# Fitting a minibinder to an archaeal ArsR-type protein

The target was an HTH arsR-type domain-containing protein from Archaea.

Target sequence: MESAMREKDISRLLTDEYAERILVATQTEPRSVQEISDRYNIPIAACYRKIHELEEAGFLKVAEIVTTPKGKTMKLYRSLLKSAVLVYEDGTFRVKFDFDYEKDINGKWIELNSSNGS

Starting binder: MKLKLIGVKEFEEGGVYFKIIYYYDEDENVYIIRVYARDKKGNPARLILSYPANTPNPDKFIKIKVINSSQ

Every structure and every effect on binding described here was computed, not measured in an experiment.

## The binder's fourth and fifth strands

The first variant, P52T+I62F, ranked far lower than the starting binder, which remained the reference. Binder P52 had rested against target L23, V24 and Q27, and binder I62 against target L86. The variant could not be placed reliably on the target, so the contacts did not reveal which mutation mattered.

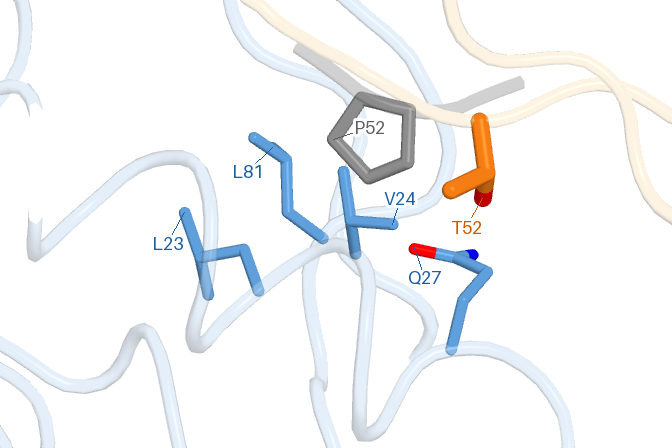
Binder P52T near target L23, V24 and Q27, with the old side chain in gray, the new one in orange and target residues in blue. Each close-up shows one of several predicted models, with close polar atoms joined by dashes; a bond that most other predictions lack is treated as absent in the text.

D39I+I67R came out about level in the prediction and was not kept. Isoleucine at binder position 39 gave up a hydrogen bond to target Y88 but still touched it. Binder R67 preserved the contacts with target V87 and E89, along with a backbone hydrogen bond to Y88.

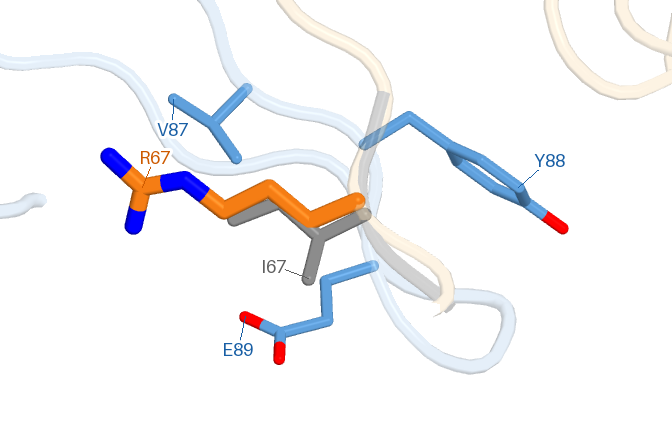
Binder I67R beside target V87, Y88 and E89.

## The acidic loop and the target's hydrophobic sheet

E28D+L47F ranked higher and became the reference. The binder shifted, and where its L47 had touched target T15, F47 met target L86, V95, F97 and L112, a hydrophobic cluster well suited to a phenyl ring. In the binder's loop, the shorter D28 lost contact with target V24, A25 and T28, but kept salt bridges to R31 and R39 and a hydrogen bond to Y40. The ring's new surroundings plausibly explained the gain, though neither mutation was tested alone.

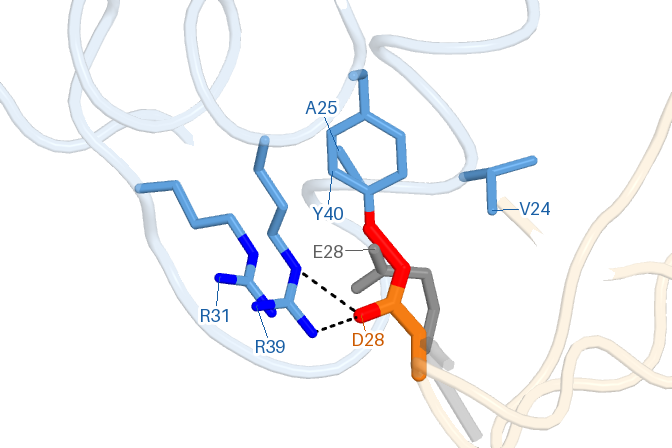
Binder E28D with target V24, R31, R39 and Y40.

With A45L+K65I, the design came out behind. The small binder A45 had fitted against target F93 and L112, whereas leucine found no lasting partner and the pose moved, perhaps for lack of room. Binder I65 retained the backbone hydrogen bonds to target L86 and Y88.

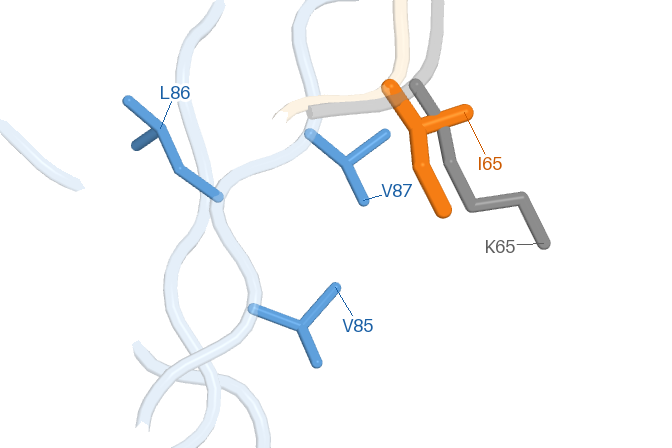
Binder K65I alongside target V85, L86 and V87.

## The target's helical face

I48F+S50V came out ahead in the prediction, and both mutations were carried forward. Binder I48 had touched only target E20. F48 spread across L14, T15, A19, E20 and L23, and formed a backbone hydrogen bond with L14. Binder V50 lost a hydrogen bond to target Q27 but added L23 to its contacts with V24 and Q27. Together, the larger nonpolar side chains probably covered the helical surface more fully.

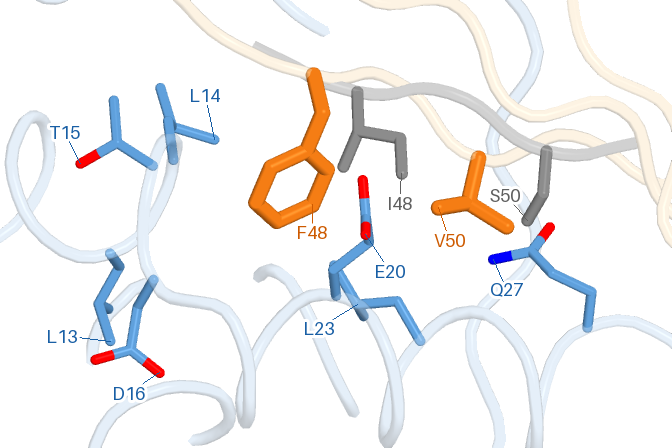
Binder I48F+S50V among target L14, T15, E20, L23 and Q27.

Next, D25V+N29K ranked higher and took over as the reference. Binder position 25 traded a hydrogen bond to target Y40 for a nonpolar contact with target V24, while binder position 29 only grazed target T28 before and after. Better coverage of V24 was a reasonable explanation, although the pair also made the binder's net charge more positive.

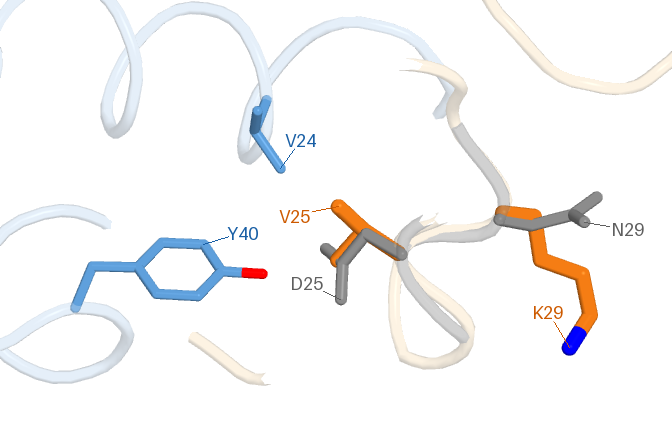
Binder D25V+N29K with target V24 and Y40.

R34M+V66I fell behind the new reference. Uncharged methionine could not replace the salt bridge from binder R34 to target E20, and binder I66 made only glancing contact with target Y88, where valine had sat snugly. Either loss could have contributed.

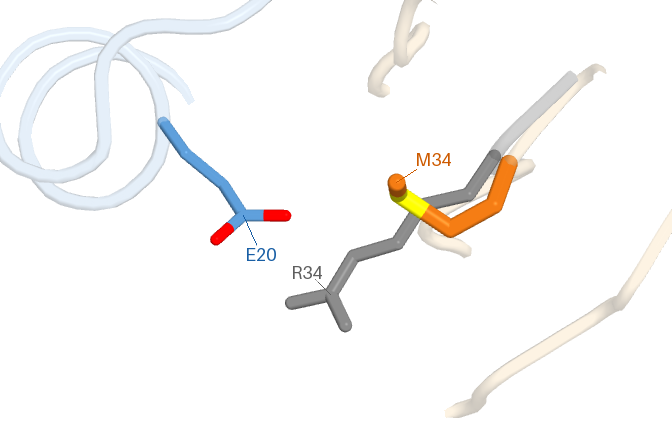
Binder R34M near target E20.

## The middle of strand four and the paired strand edge

For F47K+F48R, the ranking was far lower. Binder K47 left the cluster of target L14, L86, V95 and L112 and merely brushed F93. Binder R48 held no consistent contact, losing even the backbone bond to target L14. These largely nonpolar sites likely offered charged side chains little in return for leaving water.

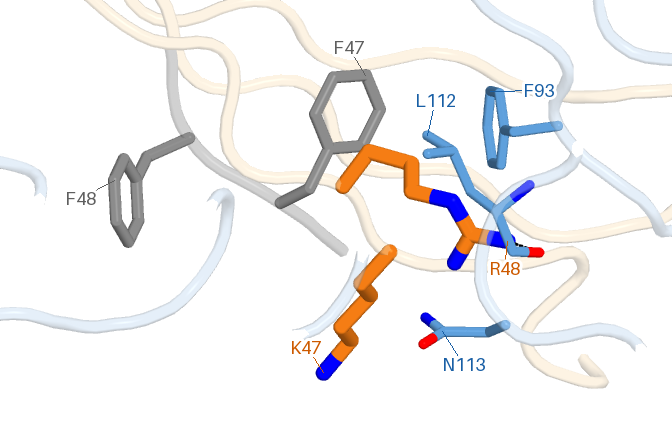
Binder F47K+F48R with target F93, L112 and N113, the old binder overlaid on the new pose.

F47V+K65H also came out behind. Binder V47 still reached target L14 and L112, but not L86 or V95, while binder H65 kept lysine's backbone bonds and its contact with target V87. This suggested that position 47 needed reach as well as hydrophobicity.

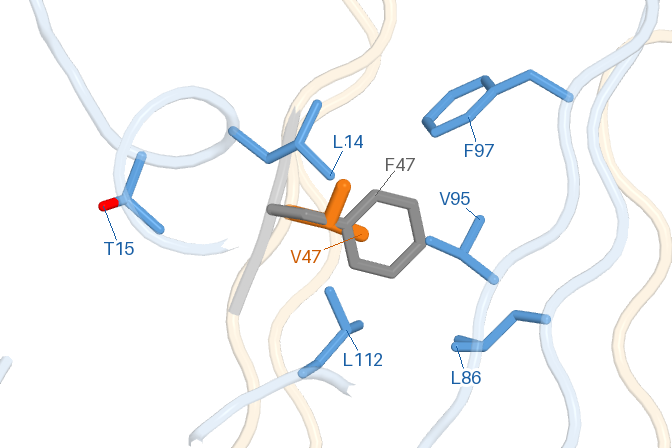
Binder F47V amid target L14, L86, V95 and L112.

F61Y+I62L left the ranking essentially unchanged, and the reference stayed. Binder Y61 made the same backbone hydrogen bond to target A84 as phenylalanine had. Binder L62 settled against A84, which isoleucine had only skimmed, without an evident benefit.

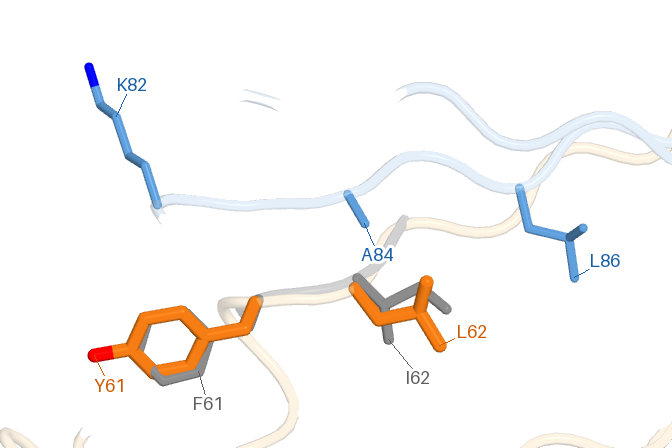
Binder F61Y+I62L beside target K82, A84 and L86.

The D28N+F48Q variant ranked lower. Neutral N28 in the binder kept hydrogen bonds to target T28 and Y40 but lost the salt bridges to R31 and R39. Binder Q48 added hydrogen bonds to the backbone of target L14 and D16 while giving up A19 and L23. The new polar contacts apparently did not make up for the missing charge and ring.

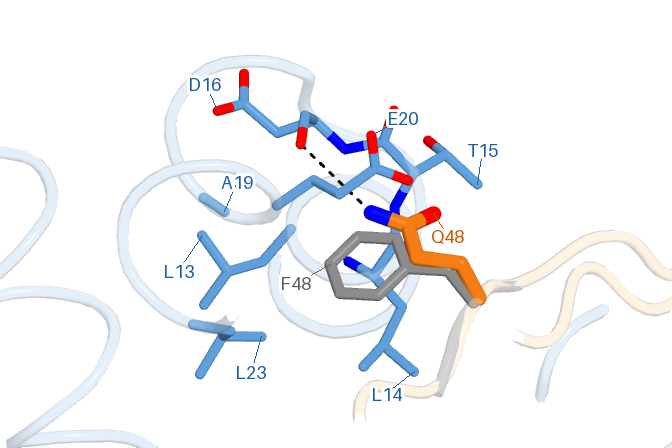
Binder F48Q with target L14, D16, A19 and L23.

R38Q+K65Q roughly tied with the reference and was set aside. Binder position 38 hardly reached target F93 with either side chain. Binder Q65 maintained the bonds to target L86 and Y88, as might be expected for a pairing made through the backbone.

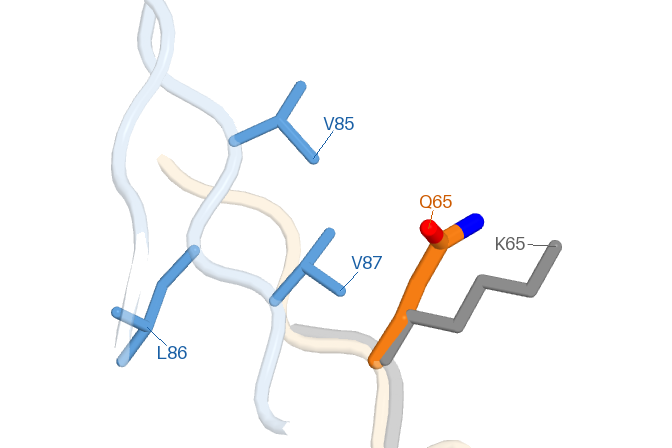
Binder K65Q next to target V85, L86 and V87.

F47M+F61Y likewise came out about even and was not adopted. Binder M47 lost target L14 but still reached L86, V95 and L112, and binder Y61 again preserved the backbone bond to target A84. Long, flexible and nonpolar, methionine seemed a workable substitute for the ring.

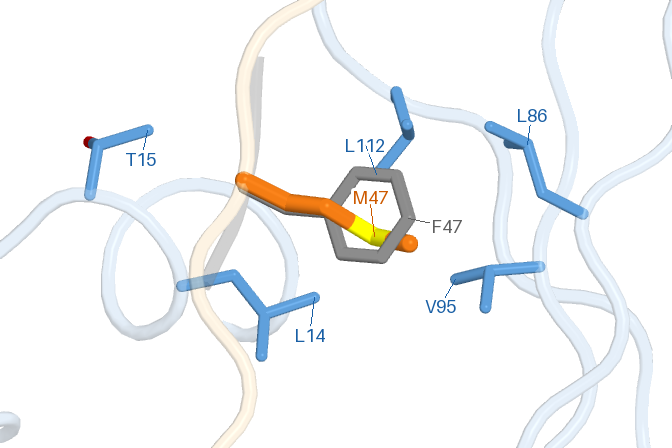
Binder M47 and the original phenylalanine, showing F47M among target L14, L86, V95 and L112.

M1R+F47Y came out far behind in the prediction. In the reference, binder M1 lay against target R21, V24 and Y40, and binder F47 occupied the hydrophobic cluster. Arginine might have been repelled by target R21, or tyrosine's hydroxyl might have been costly to bury. The variant gave no dependable binding pose, so both ideas remained guesses.

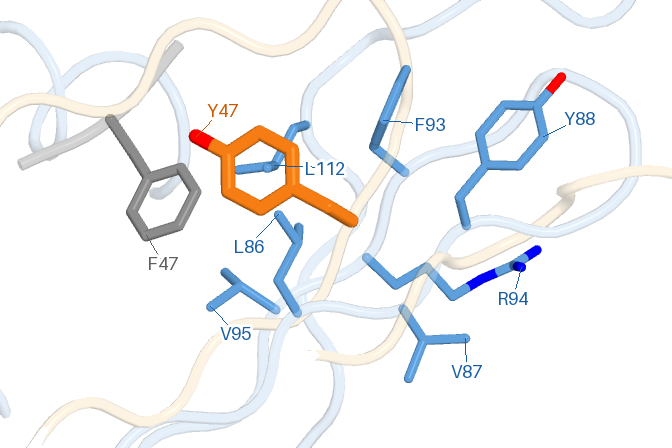
Binder F47Y with target L86, F93, V95 and L112, the variant overlaid on the earlier design's pose.

## Around target E20 and the R31–R39 patch

R34K+F48W ranked lower. Binder K34 retained the salt bridge to target E20, and binder W48 kept all of phenylalanine's partners while adding a hydrogen bond to the backbone of target L14. The contacts did not explain the drop.

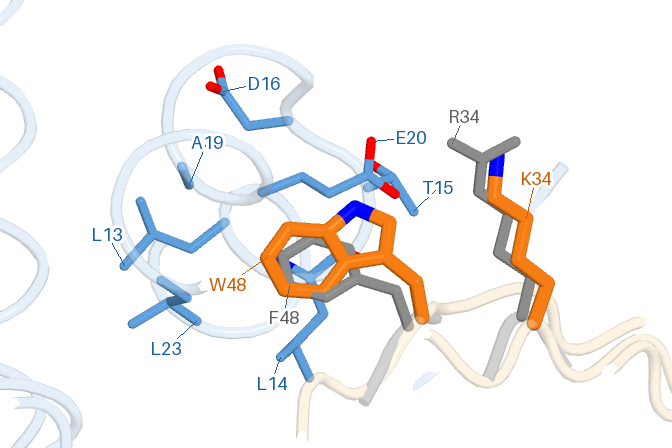
Binder R34K+F48W with target L14, T15, A19, E20 and L23.

The prediction put F48E+V50F behind the reference too. Binder E48 lost the ring's helical contacts and the backbone bond to target L14, and it brought a negative charge close to target E20. Binder F50 kept valine's partners and also touched E20. Repulsion and lost packing at position 48 were the likely costs, though the effect of F50 could not be separated.

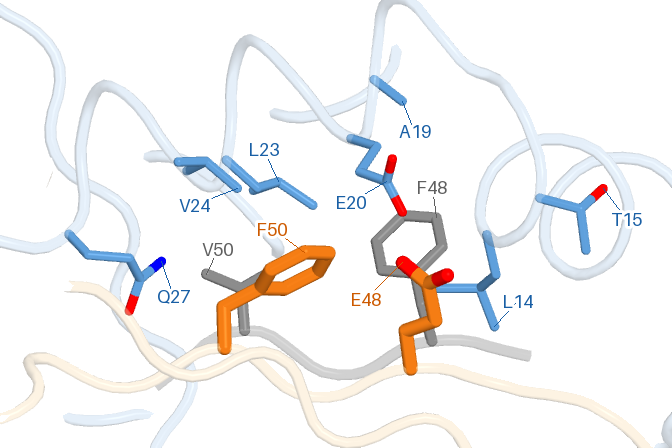
Binder F48E+V50F near target L14, E20, L23, V24 and Q27.

D28E+Y51V came out ahead and became the reference. The restored binder E28 had the same partners as aspartate, including target R31 and R39. Binder V51 kept target L81 but shed tyrosine's contact with S83 and hydrogen bond to A84. Elsewhere, binder F47 gained target F97 and binder I62 gained target A84, while binder L49 lost both. A subtle repacking may have helped, but the contacts gave no clear cause.

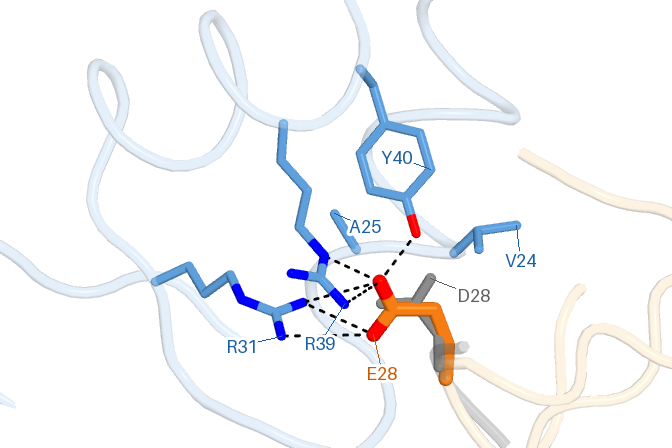
Binder D28E with target V24, R31, R39 and Y40.

## The whole interface

That variant was the best overall, ranking far higher than the start with a confidently predicted interface. It carried D25V+N29K+L47F+I48F+S50V+Y51V, with position 28 back at its original glutamate.

Final binder: MKLKLIGVKEFEEGGVYFKIIYYYVEDEKVYIIRVYARDKKGNPARFFLVVPANTPNPDKFIKIKVINSSQ

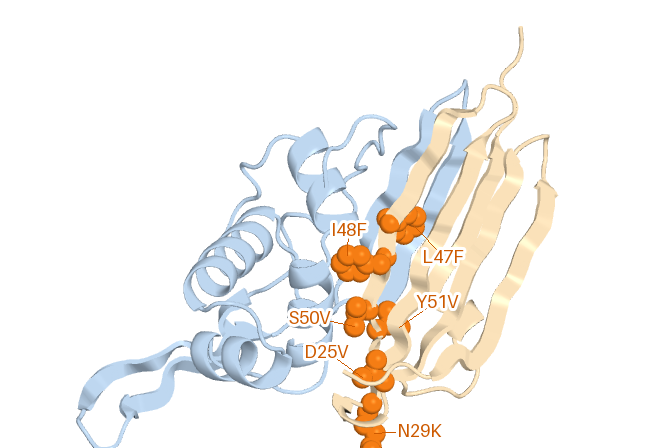
The final complex, with the target in pale blue, the binder in pale orange and side chains that differ from the start as orange spheres.

Against this target, the predictions favored a binder with a hydrophobic fourth strand. Binder position 47 did best with phenylalanine or methionine, nonpolar and long enough to reach target L86 and V95. Phenylalanine at binder position 48 covered the helical surface from target L14 to L23, and valines at binder positions 25 and 50 met target V24.

Around that core, the favored designs matched the target's charges, with an acid at binder position 28 facing target R31 and R39, and binder R34 facing target E20. The binder's fifth strand paired with target A84, L86 and Y88 through its backbone and tolerated several side-chain changes.

Because mutations came in pairs, the warnings are inferences. The predictions disfavored variants with a charged, short or hydroxyl-bearing side chain at binder position 47, a charged residue, glutamine or tryptophan at 48, extra bulk at 45, or no charge at 28 or 34.